An arginine on the target lay between the binder's two helices, its side chain touching both and its charge paired with an acid on each. The target was an RNase III domain-containing protein from Hypocreomycetidae, and the binder was a 63-residue minibinder. All structures and binding outcomes described here were computed, and none was measured in an assay.

Target sequence: MNSLQADQRMSDAEEILGYDFKNPRWLWEALQAAGSPVTRVGTRNLREGNKQLAGLGDRIISVVIVTMSVEDNISIGNTNARIQMCANNERLARLCDTVGLTRCIVRNPSQQGMVSQRTKADTLEAVIGAVFKDGGLDAAEEVIEHLGIIDLLCALLGLPPESLAWPLRSDIPPGVV

Starting binder: MTIRERIEAMIEFVEEEAKDNLERIKKGEMDVNEIEQFIDYLKDDLEILENLIELLKEEEARQ

The predicted pose of the binder on its target:
Amino acid sequence: MNSLQADQRMSDAEEILGYDFKNPRWLWEALQAAGSPVTRVGTRNLREGNKQLAGLGDRIISVVIVTMSVEDNISIGNTNARIQMCANNERLARLCDTVGLTRCIVRNPSQQGMVSQRTKADTLEAVIGAVFKDGGLDAAEEVIEHLGIIDLLCALLGLPPESLAWPLRSDIPPGVV
Amino acid sequence: MTIRERIEAMIEFVEEEAKDNLERIKKGEMDVNEIEQFIDYLKDDLEILENLIELLKEEEARQ
Repeated sequence: MNSLQADQRMSDAEEILGYDFKNPRWLWEALQAAGSPVTRVGTRNLREGNKQLAGLGDRIISVVIVTMSVEDNISIGNTNARIQMCANNERLARLCDTVGLTRCIVRNPSQQGMVSQRTKADTLEAVIGAVFKDGGLDAAEEVIEHLGIIDLLCALLGLPPESLAWPLRSDIPPGVV
Repeated sequence: MTIRERIEAMIEFVEEEAKDNLERIKKGEMDVNEIEQFIDYLKDDLEILENLIELLKEEEARQ
């Protein structure tokens, strides 16, 4: 990949996220799929592409969902079902495609065919981790909201608060909502 | 929710996850890779908590 293609992926990703990086190395690291030929970004060695940022992003998304659930009087012990409903790998991969981030992912040049679900989900999480590293938790939360990651949870919670009597609430098991 | 309440909620989340994982370890239901993943999550959780502390300090400095 030449520098013009890298700059375009970076510019496209910033536009998709609605966030301008102070240190663009965080975004560049986040775009590296496992198997990418990029093995070093700044002082950081990448053994499995964006795996470390993806792990951080996963925790940030979980914290946002937990915080919203506690504010709506759901116990901490019941939040795991909400995390899985809103932020499972299948849904995160679909969001990655929907927002247009998939085309920004850097893979091994020899790979052909569709980007895997895991790679899409990891990259979406990794860009959240990158935003956190660059701009802190508040910036990451704004991007999470902007990308639609928590849209399903917001709809189920009836935000604004008065919005529901959700018509099918009695049919939804506790801990799914 | 106040920043202090967010910190409390996050600590409770970490505690509940740790209790669940301890039970799984006792039952032999976690392999070494799963234990390593849990340790990595704890490191990430501490970094998020550190950022929450910075936000709290900033809020209190404005009062």

That arginine, R59, formed salt bridges with binder E17 and D45. Around it spread a mostly helical target surface that mixed nonpolar residues such as V63, V66 and F132 with charged ones such as K133 and E141. Each trial mutated the running best, initially the starting binder.

Trial 1 made N51W in the binder's second helix, where the asparagine had rested against target F132 and G136 and hydrogen-bonded to the backbone of L137. The predicted binding outcome was a large gain, and the variant became the running best. W51 gave up the hydrogen bond but covered target F132, G136, L137, D138 and W166. A broad ring probably buried this largely nonpolar patch better than a small amide could.

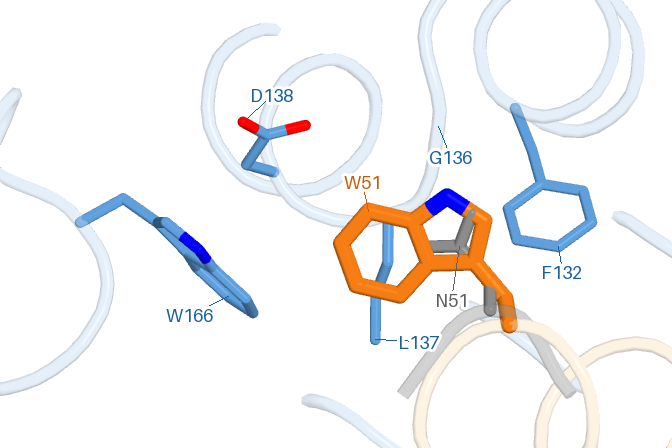
N51W, with the old side chain in gray, the new one in orange, and target F132, G136, L137, D138 and W166 in blue. In every panel, a dashed line is a polar contact in that particular model; the text counts only contacts that most of the models share.

Trial 2 tried W51R, exchanging the ring on that patch for a long, positively charged side chain. With the binder carrying it, predicted affinity fell sharply, and W51 stayed. The variant could not be placed reliably on the target. Arginine is flexible and costly to strip of water, which may have made it a poor cover for the patch.

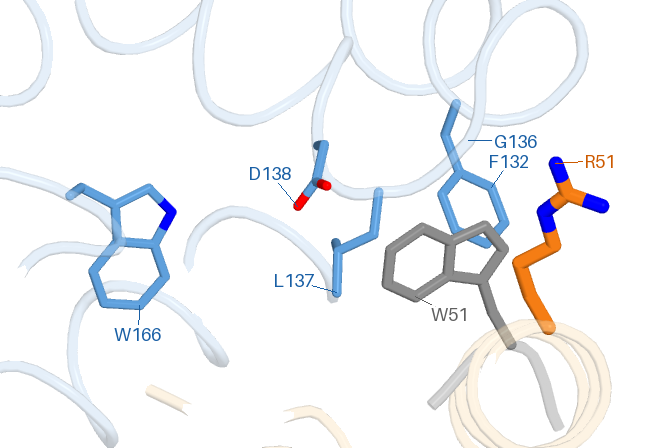
W51R beside target F132, L137, D138 and W166.

Trial 3 combined I11L, Y41D and W51N. Binder I11 had no lasting target contact, Y41 lay against target R59 and hydrogen-bonded to D58, and W51 covered the F132 patch. When these mutations were applied, modelled binding weakened, and none was kept. L11 stayed out of the interface, D41 formed a salt bridge with R59, and N51 resumed its original contacts. Losing the ring plausibly outweighed any benefit from the new charge pair.

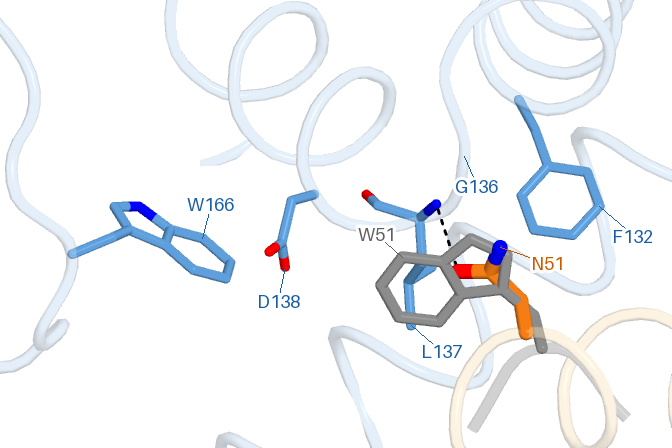
W51N beside target F132, G136, L137 and W166.

Trial 4 paired E12Q and E16M in the first helix, where both glutamates only grazed target I76. The pair was predicted to destabilize the complex greatly and was dropped. Q12 made no stable contact, while M16 settled against I76, so the contacts did not explain the loss. Removing two negative charges may have mattered.

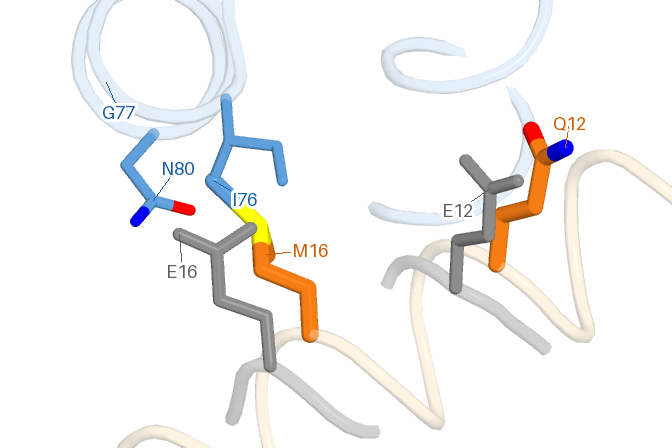
E16M and E12Q near target I76, G77 and N80.

Trial 5 made M10I, at a methionine touching target V63, along with W51Y on the F132 patch. The computed effect on binding was about neutral, and the running best stood. I10 still touched V63, while Y51 lay on target F132, G136 and L137 and hydrogen-bonded to the L137 backbone. Contacts also shifted elsewhere, but the result suggested that another aromatic ring could serve at position 51.

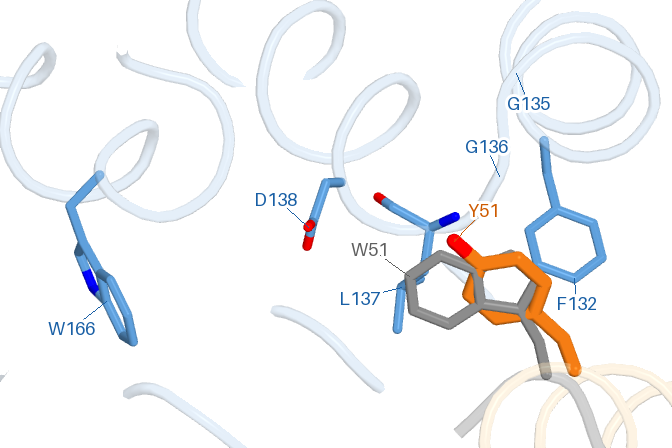
W51Y among target F132, G136, L137 and W166.

Trial 6 tested W51K, again replacing the ring that reached from target F132 to W166. Against the running best, the predicted outcome was a large loss, so the tryptophan remained. No dependable binding pose emerged. As with arginine, a flexible cation seemed a poor substitute for a flat ring, even with the target's acidic D138 nearby.

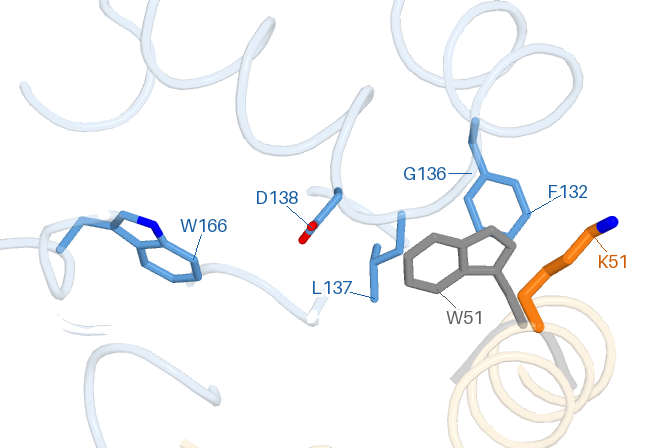
W51K beside target F132, L137, D138 and W166.

Trial 7 brought together M10I, F13W and I39L. Binder M10 touched target V63, F13 sat among S62, V66, I76 and I83, and I39 had no regular partner on the target. With all three in the binder, predicted affinity rose, and they were carried forward. W13 lay against target R59, S62, V66 and I83 and hydrogen-bonded to N80, while I10 kept V63 and L39 remained unengaged. Elsewhere, binder R6 gained a hydrogen bond to target T67, and I48 reached target L137. Tryptophan's ring NH, which phenylalanine lacks, offered a likely explanation, although F13W was never tested alone.

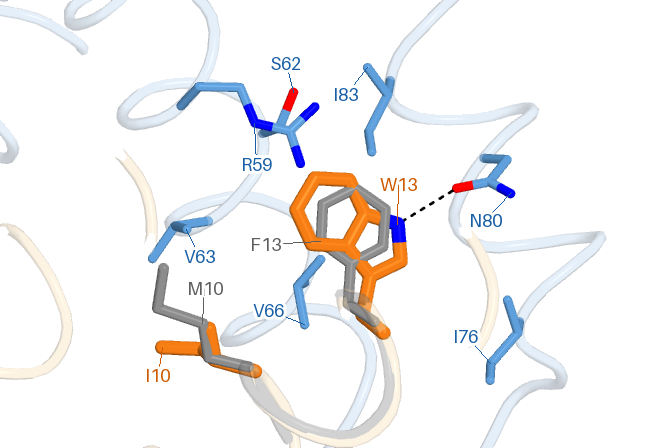
F13W and M10I against target R59, S62, V63, V66, N80 and I83.

Trial 8 made D44N and L55M in the second helix. D44 leaned on target L56 and R59 and hydrogen-bonded to the L56 backbone, whereas L55 by then had no consistent contact. With the pair applied, binding was expected to persist much as before, and neither was adopted. N44 kept the same neighbors but bonded to the backbone of target G55, and M55 added no contact. Trading one backbone hydrogen bond for another apparently changed little.

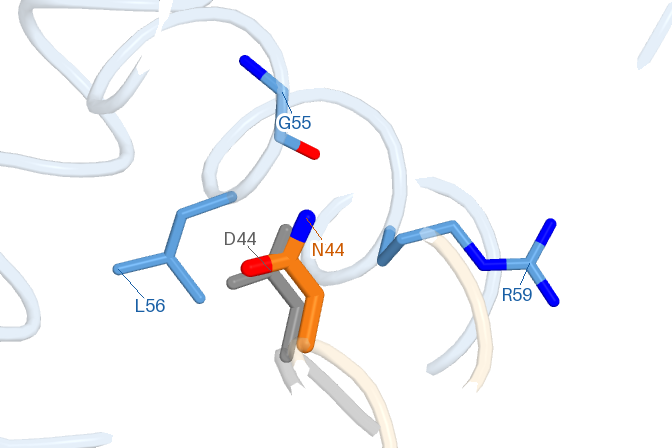
D44N beside target G55, L56 and R59.

Trial 9 introduced W13E, N33D and W51K. The two tryptophans covered the patches around target V66 and F132, while N33 had no firm contact. The set was predicted to destabilize the complex severely and was discarded. There was no trustworthy pose to inspect. W51K had been very damaging alone, so this trial could not reveal the separate cost of a charge at position 13.

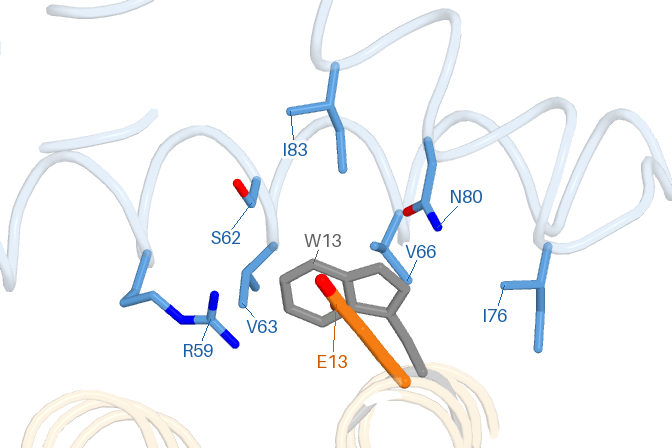
W13E, laid onto the earlier design's pose, near target R59, V66, N80 and I83.

Trial 10 coupled D31S, at a loop residue without sustained target contact, with D44N, at the aspartate beside target L56 and R59. The modelled effect on binding was roughly neutral, leaving the running best in place. S31 remained unengaged, and N44 again bonded to the G55 backbone. Position 44 did not appear to need its negative charge, despite the neighboring arginine.

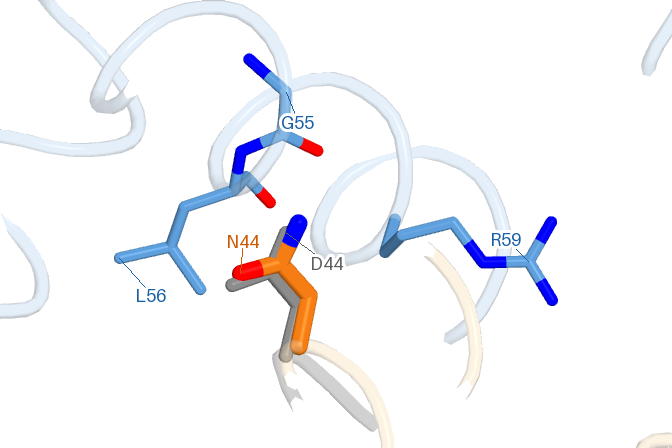
D44N with target G55, L56 and R59.

Trial 11 made R6D in the first helix. The arginine had lain along target T67, hydrogen-bonded to it, and formed a salt bridge with E141. The predicted outcome relative to the running best was a large loss, and R6 was retained. The variant found no convincing pose. An aspartate would have lacked the reach for those contacts and might have been repelled by E141.

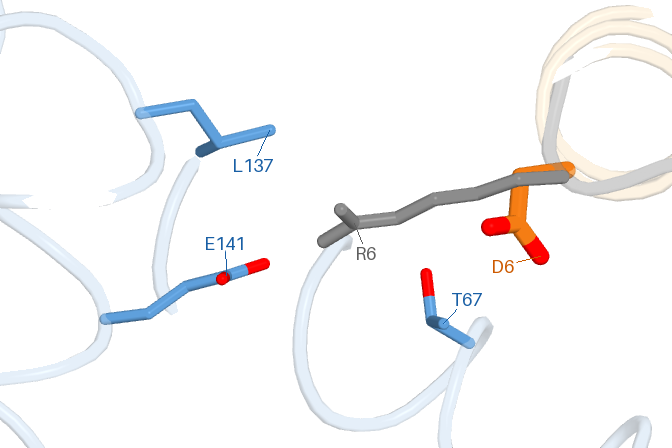
R6D, laid onto the earlier design's pose, near target T67, L137 and E141.

Trial 12 reversed two charges with E16K and E47R. Binder E16 touched target I76, and E47 rested on F132 while forming a salt bridge with K133. With both in the binder, expected affinity dropped steeply, and they were set aside. The complex could not be modelled with confidence. R47 would probably have faced a like charge in K133, but the other trial that altered E16 had also fared badly, so either mutation could have contributed.

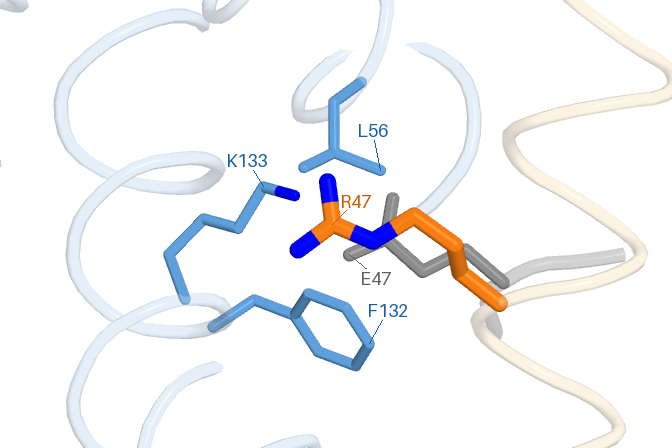
E47R, laid onto the earlier design's pose, near target L56, F132 and K133.

Trial 13 applied W13L and W51Q, putting smaller, uncharged side chains in place of the rings on the V66 and F132 patches. Binding was predicted to weaken greatly, and both tryptophans stayed. L13 touched only target V66, while Q51 behaved like the original asparagine, meeting F132 and G136 and bonding to the L137 backbone. Reduced coverage was the likely cause, though its cost could not be divided between the two sites.

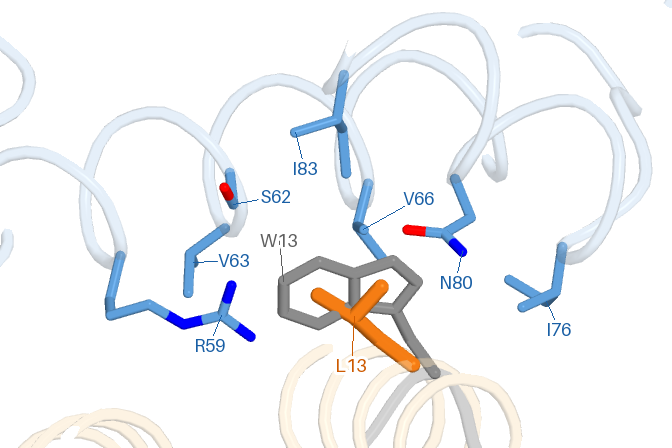
W13L among target R59, S62, V66, N80 and I83.

Trial 14 placed M1F at the binder's N terminus, where methionine lay against target V70 and E71. The mutation left the computed stability of the complex about unchanged and was not kept. F1 held those contacts and added target T67. Chain ends are often mobile, which may be why extra contact there brought no clear benefit.

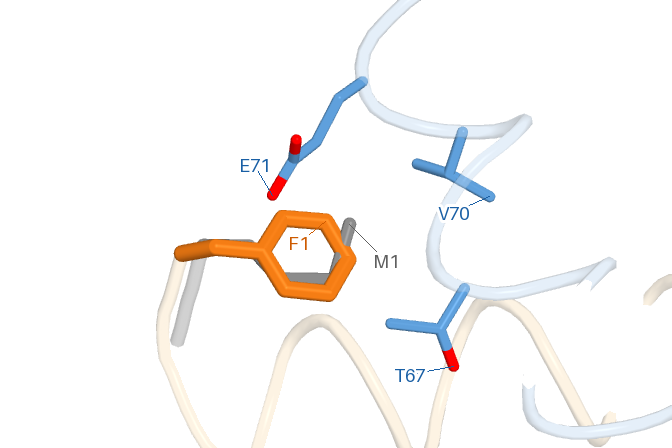
M1F beside target T67, V70 and E71.

Trial 15 tried R6T, replacing the partner of target T67 and E141 with a short, neutral side chain. The predicted effect on binding was strongly detrimental, so the arginine stayed. The binder adopted a different pose, in which T6 only brushed target V66. Taken with R6D, this suggested that avoiding a negative charge was not enough: the position seemed to need arginine's length, its positive charge, or both.

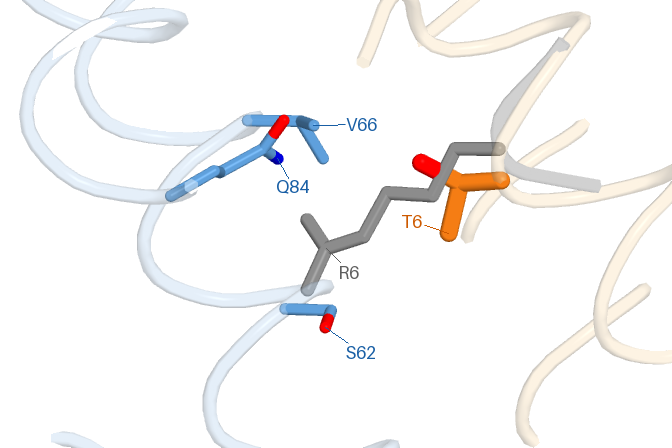
R6T, with the old binder laid onto the new pose, near target S62, V66 and Q84.

Trial 16 joined Y41N with D44N. Binder Y41 by then simply rested against target R59, while D44 touched L56 and R59 and bonded to the L56 backbone. Compared with the running best, the predicted outcome was a gain, and both mutations were kept. N41 still touched R59, and N44 bonded to the G55 backbone. Both earlier variants containing D44N had been a wash, which pointed to Y41N or to the combination, but the contacts gave no clear reason.

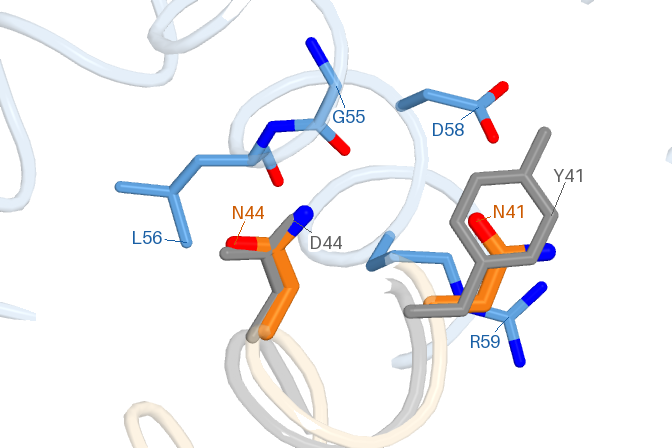
D44N and Y41N beside target G55, L56, D58 and R59.

That variant was the overall best. It carried M10I, F13W, I39L, Y41N, D44N and N51W, had a confidently modelled interface, and was predicted to bind far better than the starting binder.

Final binder: MTIRERIEAIIEWVEEEAKDNLERIKKGEMDVNEIEQFLDNLKNDLEILEWLIELLKEEEARQ

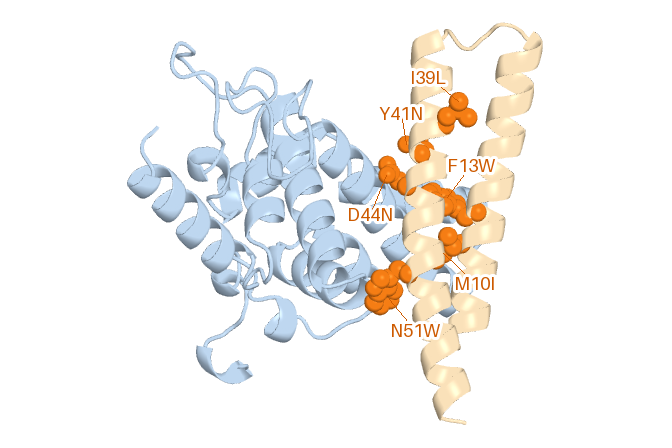
The whole final complex, with the target in pale blue, the binder in pale orange, and side chains that differ from the start as orange spheres.

For this target, the predictions favored a binder with two large aromatic anchors. The clearest was position 51, on target F132 and the G136 to D138 stretch, where tryptophan excelled and tyrosine appeared comparable. The other, supported only by combined mutations, was tryptophan at position 13, covering target V66 and I83 and bonding to N80. They also favored arginine at position 6, reaching target T67 and E141.

Between the anchors, the best design held nonpolar I10, I48 and L52 against the target surface around V63 and L137. Its acids E17 and D45, never varied, paired with target R59, and E47 paired with K133. Small neutral amides at positions 41 and 44 together suited the flank of R59. The predictions argued against lysine, arginine or a small amide at position 51, against a short side chain at position 6, and against giving up both rings. They also disfavored replacing binder E16 together with either E12 or E47, so those glutamates were best left acidic.